The target is the polymer-forming protein from Celeribacter.

Target sequence: MINLRRVMDEDRVFSESGSYDGLIARDAVVQEGVELRLQGVVGGNLVVKRGALVYLDATVGGAIRNEGGRILPVRVLEAPFLESA

Starting nanobody, numbered sequentially like the target: EVQLVESGGGVVQPGGSLRLSCAASGSTFIILVSAWYRQAPGKQRELVALIFRLAGPVSADSVKGRFTISRVNAKDTVYLQMNSLRPEDTALYYCYMYISGGGRSNDYWGQGTLVTVSS

The two are predicted to dock like this:
């Protein structure tokens, strides 16, 4: 069970580059030109503005709306070697 | 436009239980987040519990282990199971849902259901 103290219960606007690992109960907006590594959960929509770069490793419950940015998988994560693979 | 209908509030003794219900009705829509808030007289409204469409439930520390949010997708209904109730749980409880496709807005609130815990 995830601790509610780490839940943002408002829209989260990312205006500075960095990383975030948390629970957002509504929309997440990544502002123009921001580079963000995003983990955790976005309950609503993820909106990526022009020139933004998002390394996406979060569960997004709503739509992913790319408005002129880039959304990439987390490239530093390696898939574990599975015996059947 | 989507409408939320709450039920289940009432008067109960300390240590008792209640189950709140909140059903969403309307045309085609997708419930992204469901939550319960409460507001006691003279206090700010606070988030009690929420559940995501694609992730499990979260409860506030003040009610952890006593209150559990759950959802039945087939009924577009969310519940709050309230156990081991205390006088400080007395409040007006609001259902909230963040809904895609429900109308002009994504934010939907119930009118509130009163829970009174007294001896």
């Amino acid at each position: 069970m995830i601790n509610l103290r780490r839940v943002m219960d408002e829209d989260r606007v990312f205006s500075e580059s960095g990383s975030y690992d948390g629970l957002i109960a509504r929309d997440a907006v990544v502002q123009e030109g921001v580079e963000l590594r995003l983990q955790g959960v976005v309950g609503g929509n993820l909106v990526v503005k022009r020139g933004a770069l998002v390394y996406l490793d979060a569960t997004v419950g709503g739509a992913i709306r790319n408005e002129g940015g880039r959304i990439l998988p987390v490239r530093v994560l390696e898939a574990p070697f599975l015996e059947s693979a | 436009e989507v409408q939320l209908v709450e039920s289940g509030g009432g008067v109960v003794q300390p240590g008792g239980s209640l189950r709140l219900s909140c059903a969403a009705s309307g045309s085609t829509f997708i419930i992204l987040v469901s939550a319960w808030y409460r507001q006691a007289p003279g206090k700010q409204r606070e988030l009690v519990a929420l559940i995501f469409r694609l992730a499990g439930p979260v409860s506030a520390d003040s009610v952890k282990g006593r209150f559990t949010i759950s959802r039945v997708n087939a009924k577009d209904t969310v519940y709050l199971q309230m156990n081991s109730l205390r006088p400080e749980d007395t409040a007006l409880y609001y259902c909230y849902m963040y809904i895609s496709g429900g109308g002009r807005s994504n934010d939907y609130w119930g009118q509130g259901t009163l829970v009174t815990v007294s001896s």

The structures and binding effects described here are all predicted by computer, not measured.

What does R53L do in the binder's CDR2? The swap is computed to be unfavorable. Arginine hydrogen-bonds to the backbone of target G61, whereas leucine, whose side chain cannot form such a bond, finds no lasting contact. The starting design remains the incumbent, the best so far.

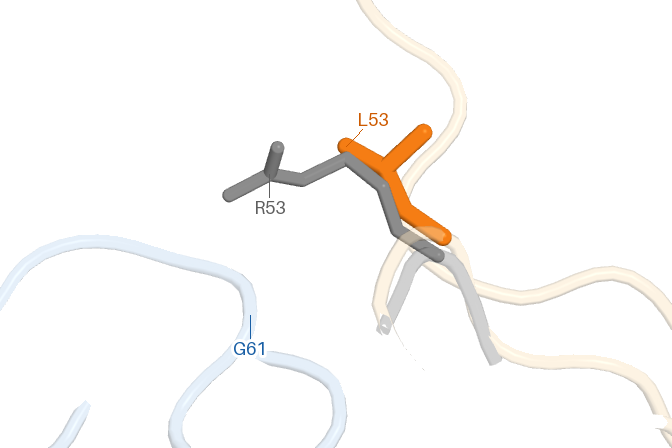
R53L beside target G61, with the old side chain gray, the new one orange and the target blue. Only one of the repeated predictions is pictured each time, with dashes for its possible hydrogen bonds; the description keeps to bonds found in a majority of the models.

How does V33T fare in CDR1? This variant is predicted to bind more tightly and becomes the incumbent. Valine rests against target A25 and G43. Threonine, similar in shape but carrying a hydroxyl, rests against A25 and hydrogen-bonds to its backbone. That bond probably outweighs the lost contacts with G43 and between binder L32 and target G62.

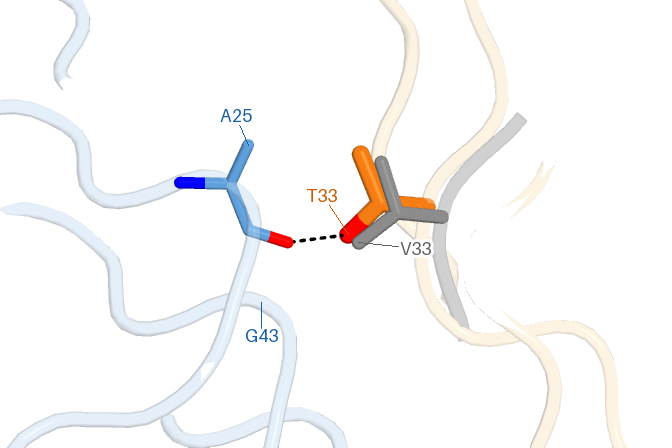
V33T with target A25 and G43.

What happens when R53Y/A55V/Y98R alters CDR2 and CDR3 together? The combination is computed to be strongly unfavorable. In the incumbent, R53 bonds to target G61, A55 touches target V41, and Y98 lies against target R26, D27 and G44, hydrogen-bonding to D27. The variant has no reliable placement, so no single swap can be blamed.

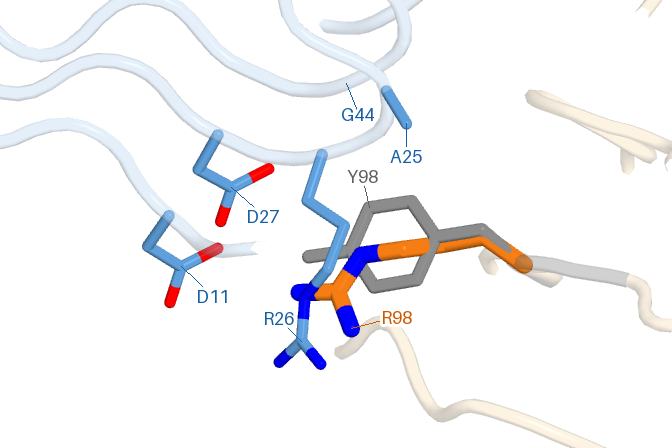
Y98R laid onto the earlier design's pose, near target R26, D27 and G44.

How about L32Y/F52W/L54T, across CDR1 and CDR2? Much weaker binding is predicted. Binder L32 only grazes the target, while F52 sits against target L23, V41 and G43, and L54 against T59 and G61. Two larger rings might crowd this surface, but the variant's position is too uncertain to tell.

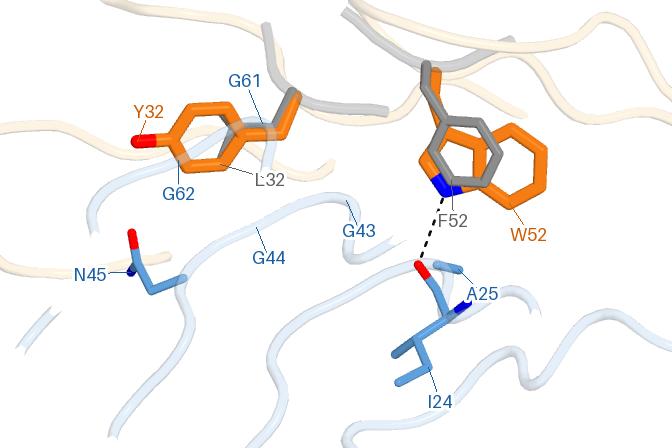
F52W and L32Y near target A25, G43, G61 and G62.

What does A55D make of its spot in CDR2? It is computed to be unfavorable. Both alanine and aspartate touch target V41, so the likely cost is a charge placed against a nonpolar side chain.

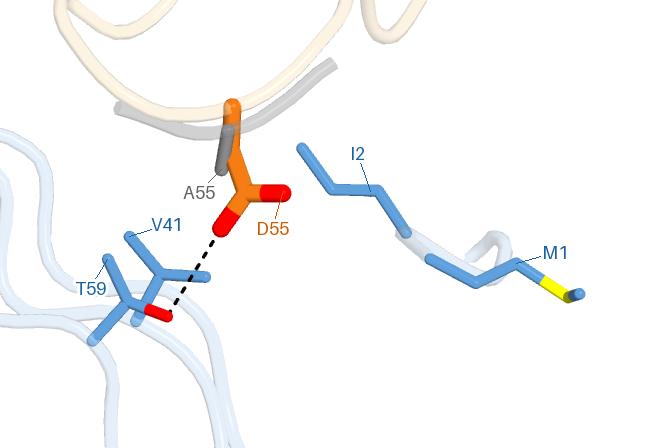
A55D near target I2, V41 and T59.

Where does F52G/S59P/Y98F lead? The variant is predicted to bind far more weakly, and it settles into no clear pose. It removes the binder ring covering target L23 and V41, takes the hydroxyl from Y98 beside target D27, and puts a rigid proline where S59 brushes target L4. Any of these could contribute.

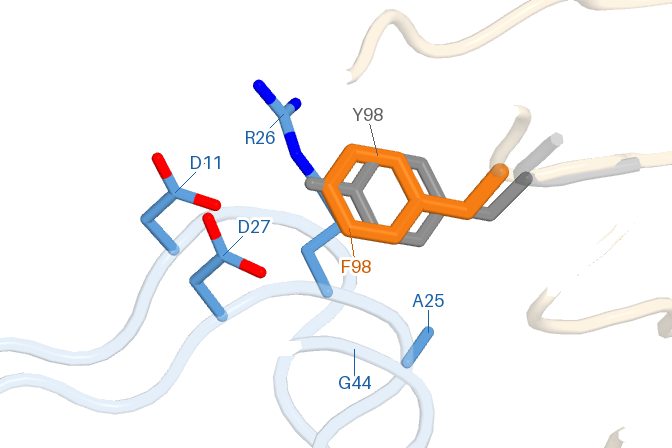
Y98F near target R26, D27 and G44.

What comes of T28S/L54F/S105T, one swap in each CDR? The set is computed to be favorable, and all three carry forward. Binder position 28 has no steady contact either way. F54 covers target T59 and G61 as leucine did, and T105 adds a hydrogen bond to target N45 that serine lacked. Binder L32 regains target G62, and R53 now also leans on G61. The broader ring and the new bond are both plausible sources of the gain.

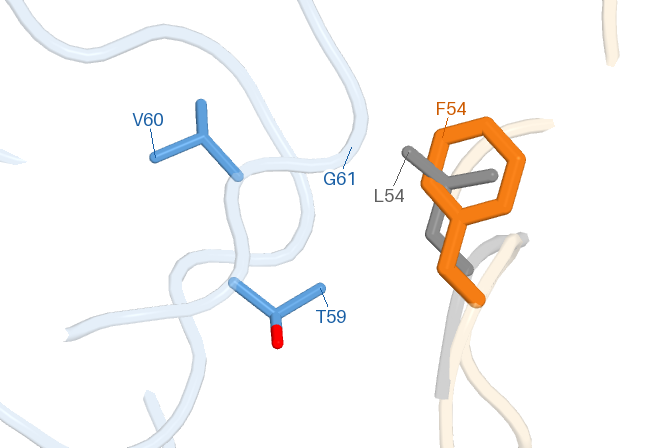
L54F with target T59, V60 and G61.

What if T33V puts valine back in CDR1? The reversal is predicted to bind much more weakly. Valine touches target G43 but loses both the backbone bond and the packing at A25. Together with the second round, this points to the value of threonine's hydroxyl.

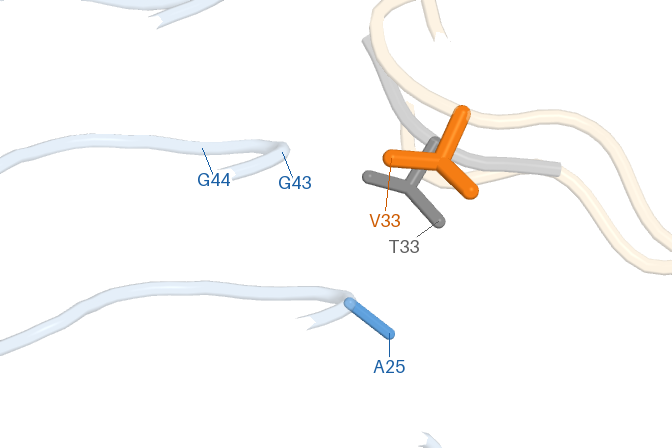
T33V near target A25, G43 and G44.

How does the incumbent respond to F54T/Y98D? The pair is computed to be very unfavorable. It replaces two binder rings, one over target T59 and G61 and one over R26, D27 and G44, with short polar side chains. Lost coverage is a reasonable guess, though no dependable pose emerges.

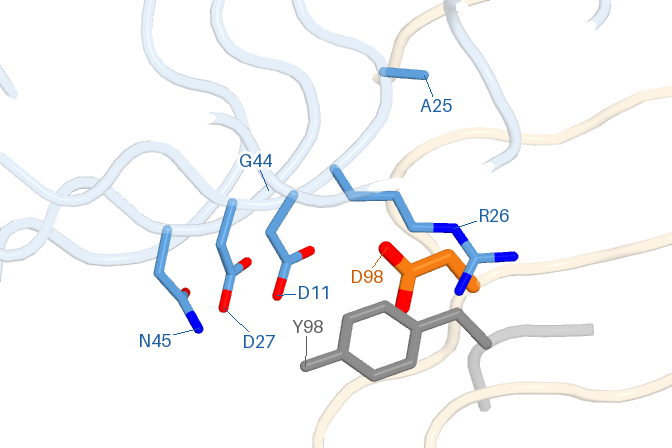
Y98D near target R26, D27, G44 and N45.

And T33V/F54G/Y98R? Binding is predicted to be far weaker, with no convincing arrangement on the target. The same two rings go, along with the hydroxyl facing target A25. Since T33V is costly alone, this round says little about the other swaps.

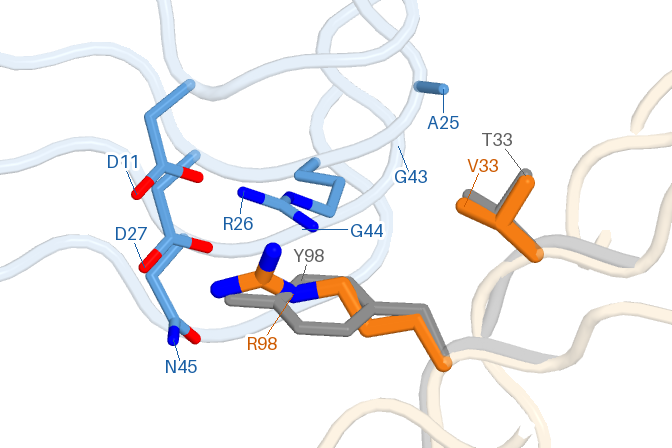
Y98R and T33V laid onto the earlier design's pose, near target A25, R26, D27 and G43.

What does F52L do by itself in CDR2? The swap is computed to be unfavorable. Leucine reaches the same target residues, L23, V41 and G43, and binder L50 picks up L23 too. The contacts alone do not explain the loss, though phenylalanine may fill this nonpolar patch better.

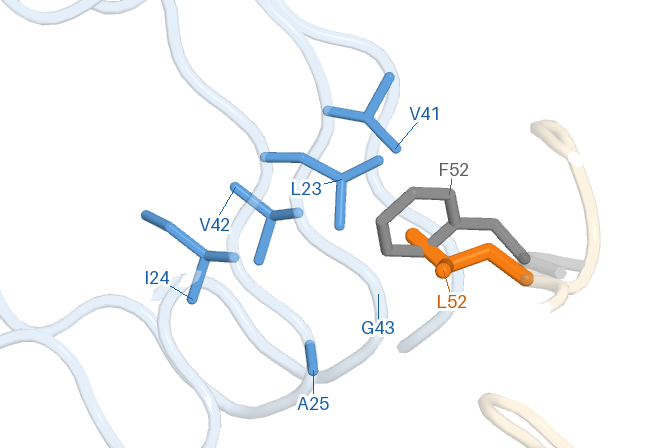
F52L among target L23, I24, V41 and G43.

How does L32I/Y96W play out in CDR1 and CDR3? It is predicted to bind more weakly. I32 adds target G61 to leucine's contact with G62, and W96 presses on target R26, which tyrosine only skimmed. But the binder shifts: T33 trades its bond and packing at target A25 for equivalents at G43, and Y98 gains a bond to target N45. Leaving A25 may cost more than the new contacts repay.

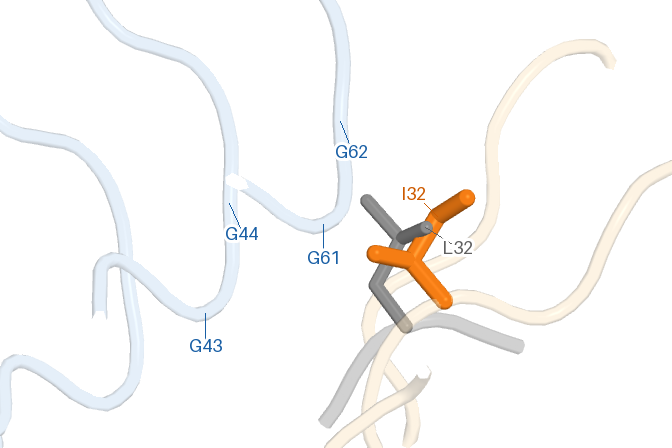
L32I with target G43, G44, G61 and G62.

What about Y98Q alone in CDR3? This swap is computed to be strongly unfavorable. Glutamine keeps a hydrogen bond to target D27 and still touches R26, but no longer packs against D27 or G44. The bond seems insufficient without the ring's broad surface.

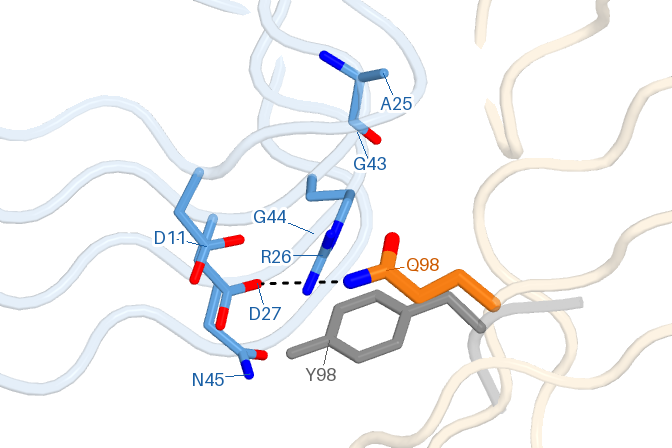
Y98Q near target R26, D27 and G44.

Where does T33M/Y98V leave the binder? It is predicted to bind much more weakly and cannot be placed with confidence. Methionine has no hydroxyl for target A25, and valine has neither a ring nor a polar group for R26 and D27, so either swap could be responsible.

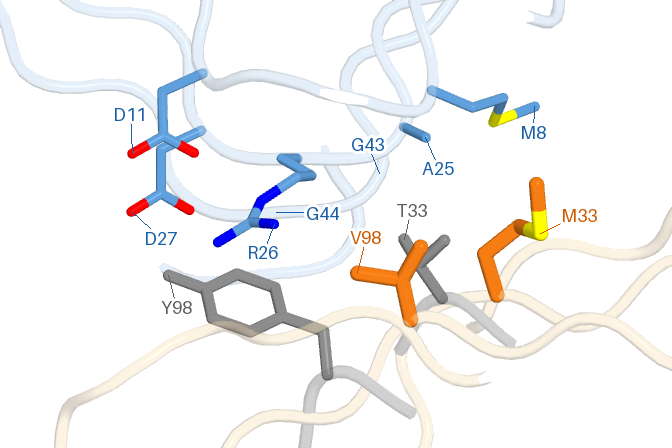
Y98V and T33M near target A25, R26, D27 and G43.

What does Y98D do without a partner swap? The effect is computed to be highly unfavorable. Aspartate loses tyrosine's contacts and merely grazes target A25 and G44. Binder T33 stops packing against A25, although L50 gains target M8. A short acid probably covers too little here and may be repelled by target D27.

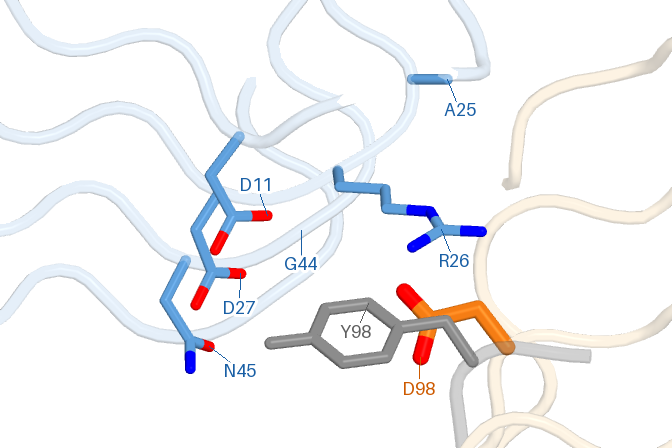
Y98D beside target A25, R26, D27 and G44.

How does R53H/S59M/D107A compare, across CDR2 and CDR3? Weaker binding is predicted. Histidine preserves arginine's bond and packing at target G61, and M59 gains only a faint touch on target L4. A107 gives up the salt bridge to target R26. That is the likeliest cost, despite a new bond from binder Y96 to R26.

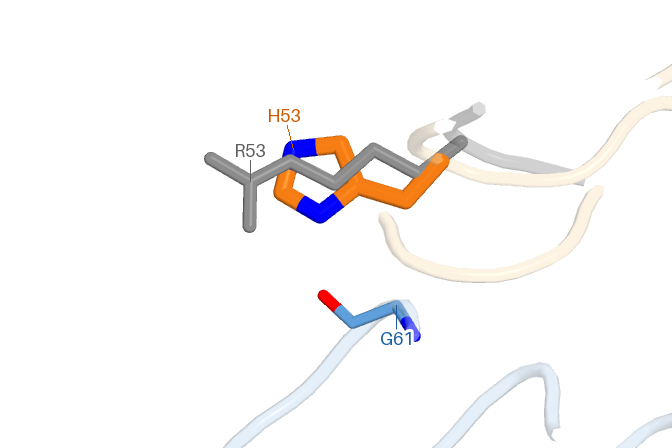
R53H with target G61.

What follows from Y96W/Y98A, both in CDR3? Binding is predicted to be about the same, so the incumbent stays. Alanine gives up tyrosine's packing and its bond to target D27, and binder L32 leaves target G62. However, W96 now lies against target A25 and R26, binder T105 bonds to R26 and D27, and the backbone of binder G103 bonds to target R65. These gains apparently make up for the missing tyrosine.

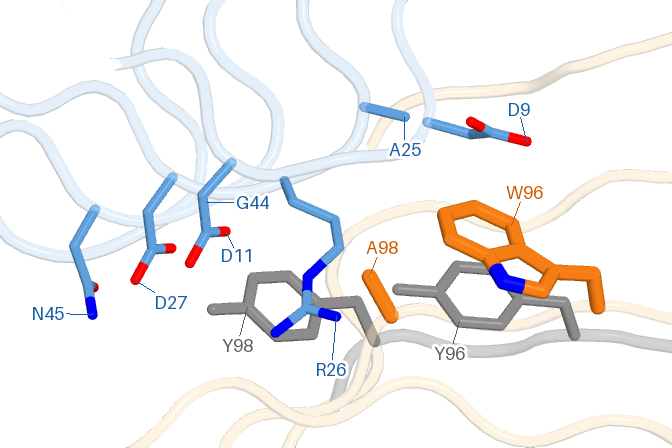
Y98A and Y96W near target A25, R26, D27 and G44.

And what does Y96R/T105N do in the same loop? The pair is computed to be favorable and takes over as incumbent. Where tyrosine skimmed target R26, R96 hydrogen-bonds to the backbone of target D9, though its positive charge sits close to R26's. N105 keeps the bond to target N45 and adds one to D27, while binder F52 gains target I24. The added contacts seem to outweigh any repulsion, but neither swap is tested alone.

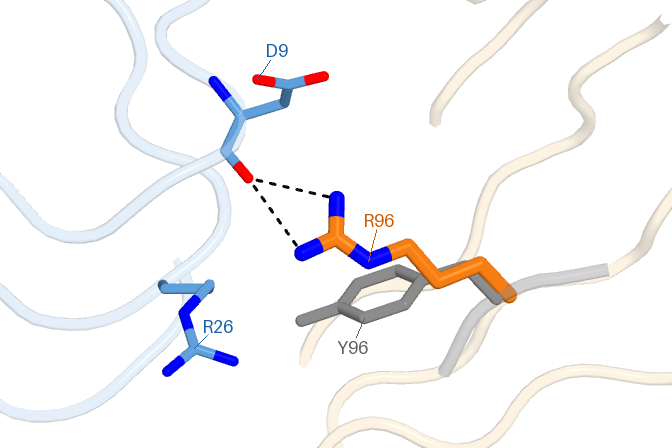
Y96R with target D9 and R26.

This is the best design overall, with a confidently modelled interface and much tighter predicted binding than the start. It carries T28S/V33T/L54F/Y96R/S105N: EVQLVESGGGVVQPGGSLRLSCAASGSSFIILTSAWYRQAPGKQRELVALIFRFAGPVSADSVKGRFTISRVNAKDTVYLQMNSLRPEDTALYYCRMYISGGGRNNDYWGQGTLVTVSS

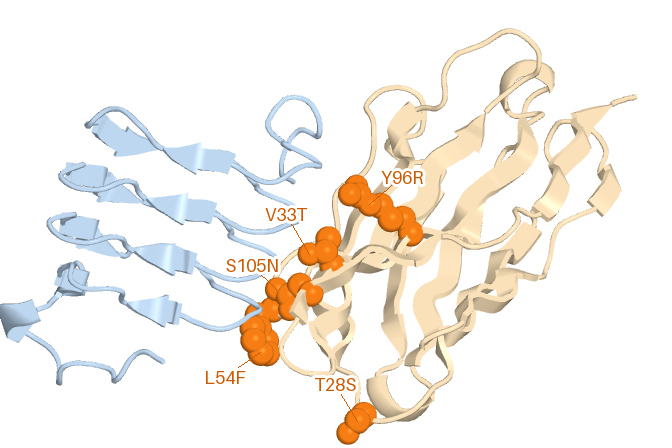
The whole final complex, with the target pale blue, the binder pale orange and side chains that differ from the start as orange spheres.

What, then, does this target want from a binder? The predictions favor threonine at binder position 33, bonding to the backbone of target A25, and phenylalanine at 52 on the patch around target L23 and V41. They favor a hydrogen-bonding side chain at 53 for target G61, and alanine at 55 beside V41. At 98, tyrosine supplies both a broad surface and a bond to target D27, and its removal is tolerated only alongside W96.

With support only from combined swaps, the predictions also favor phenylalanine at binder position 54 over target T59 and G61, arginine at 96 for D9, asparagine at 105 for D27 and N45, and aspartate at 107 for R26. They argue against valine at 33, leucine at 52 or 53, an acid at 55 or 98, and shrinking Y98 with nothing to replace its contacts.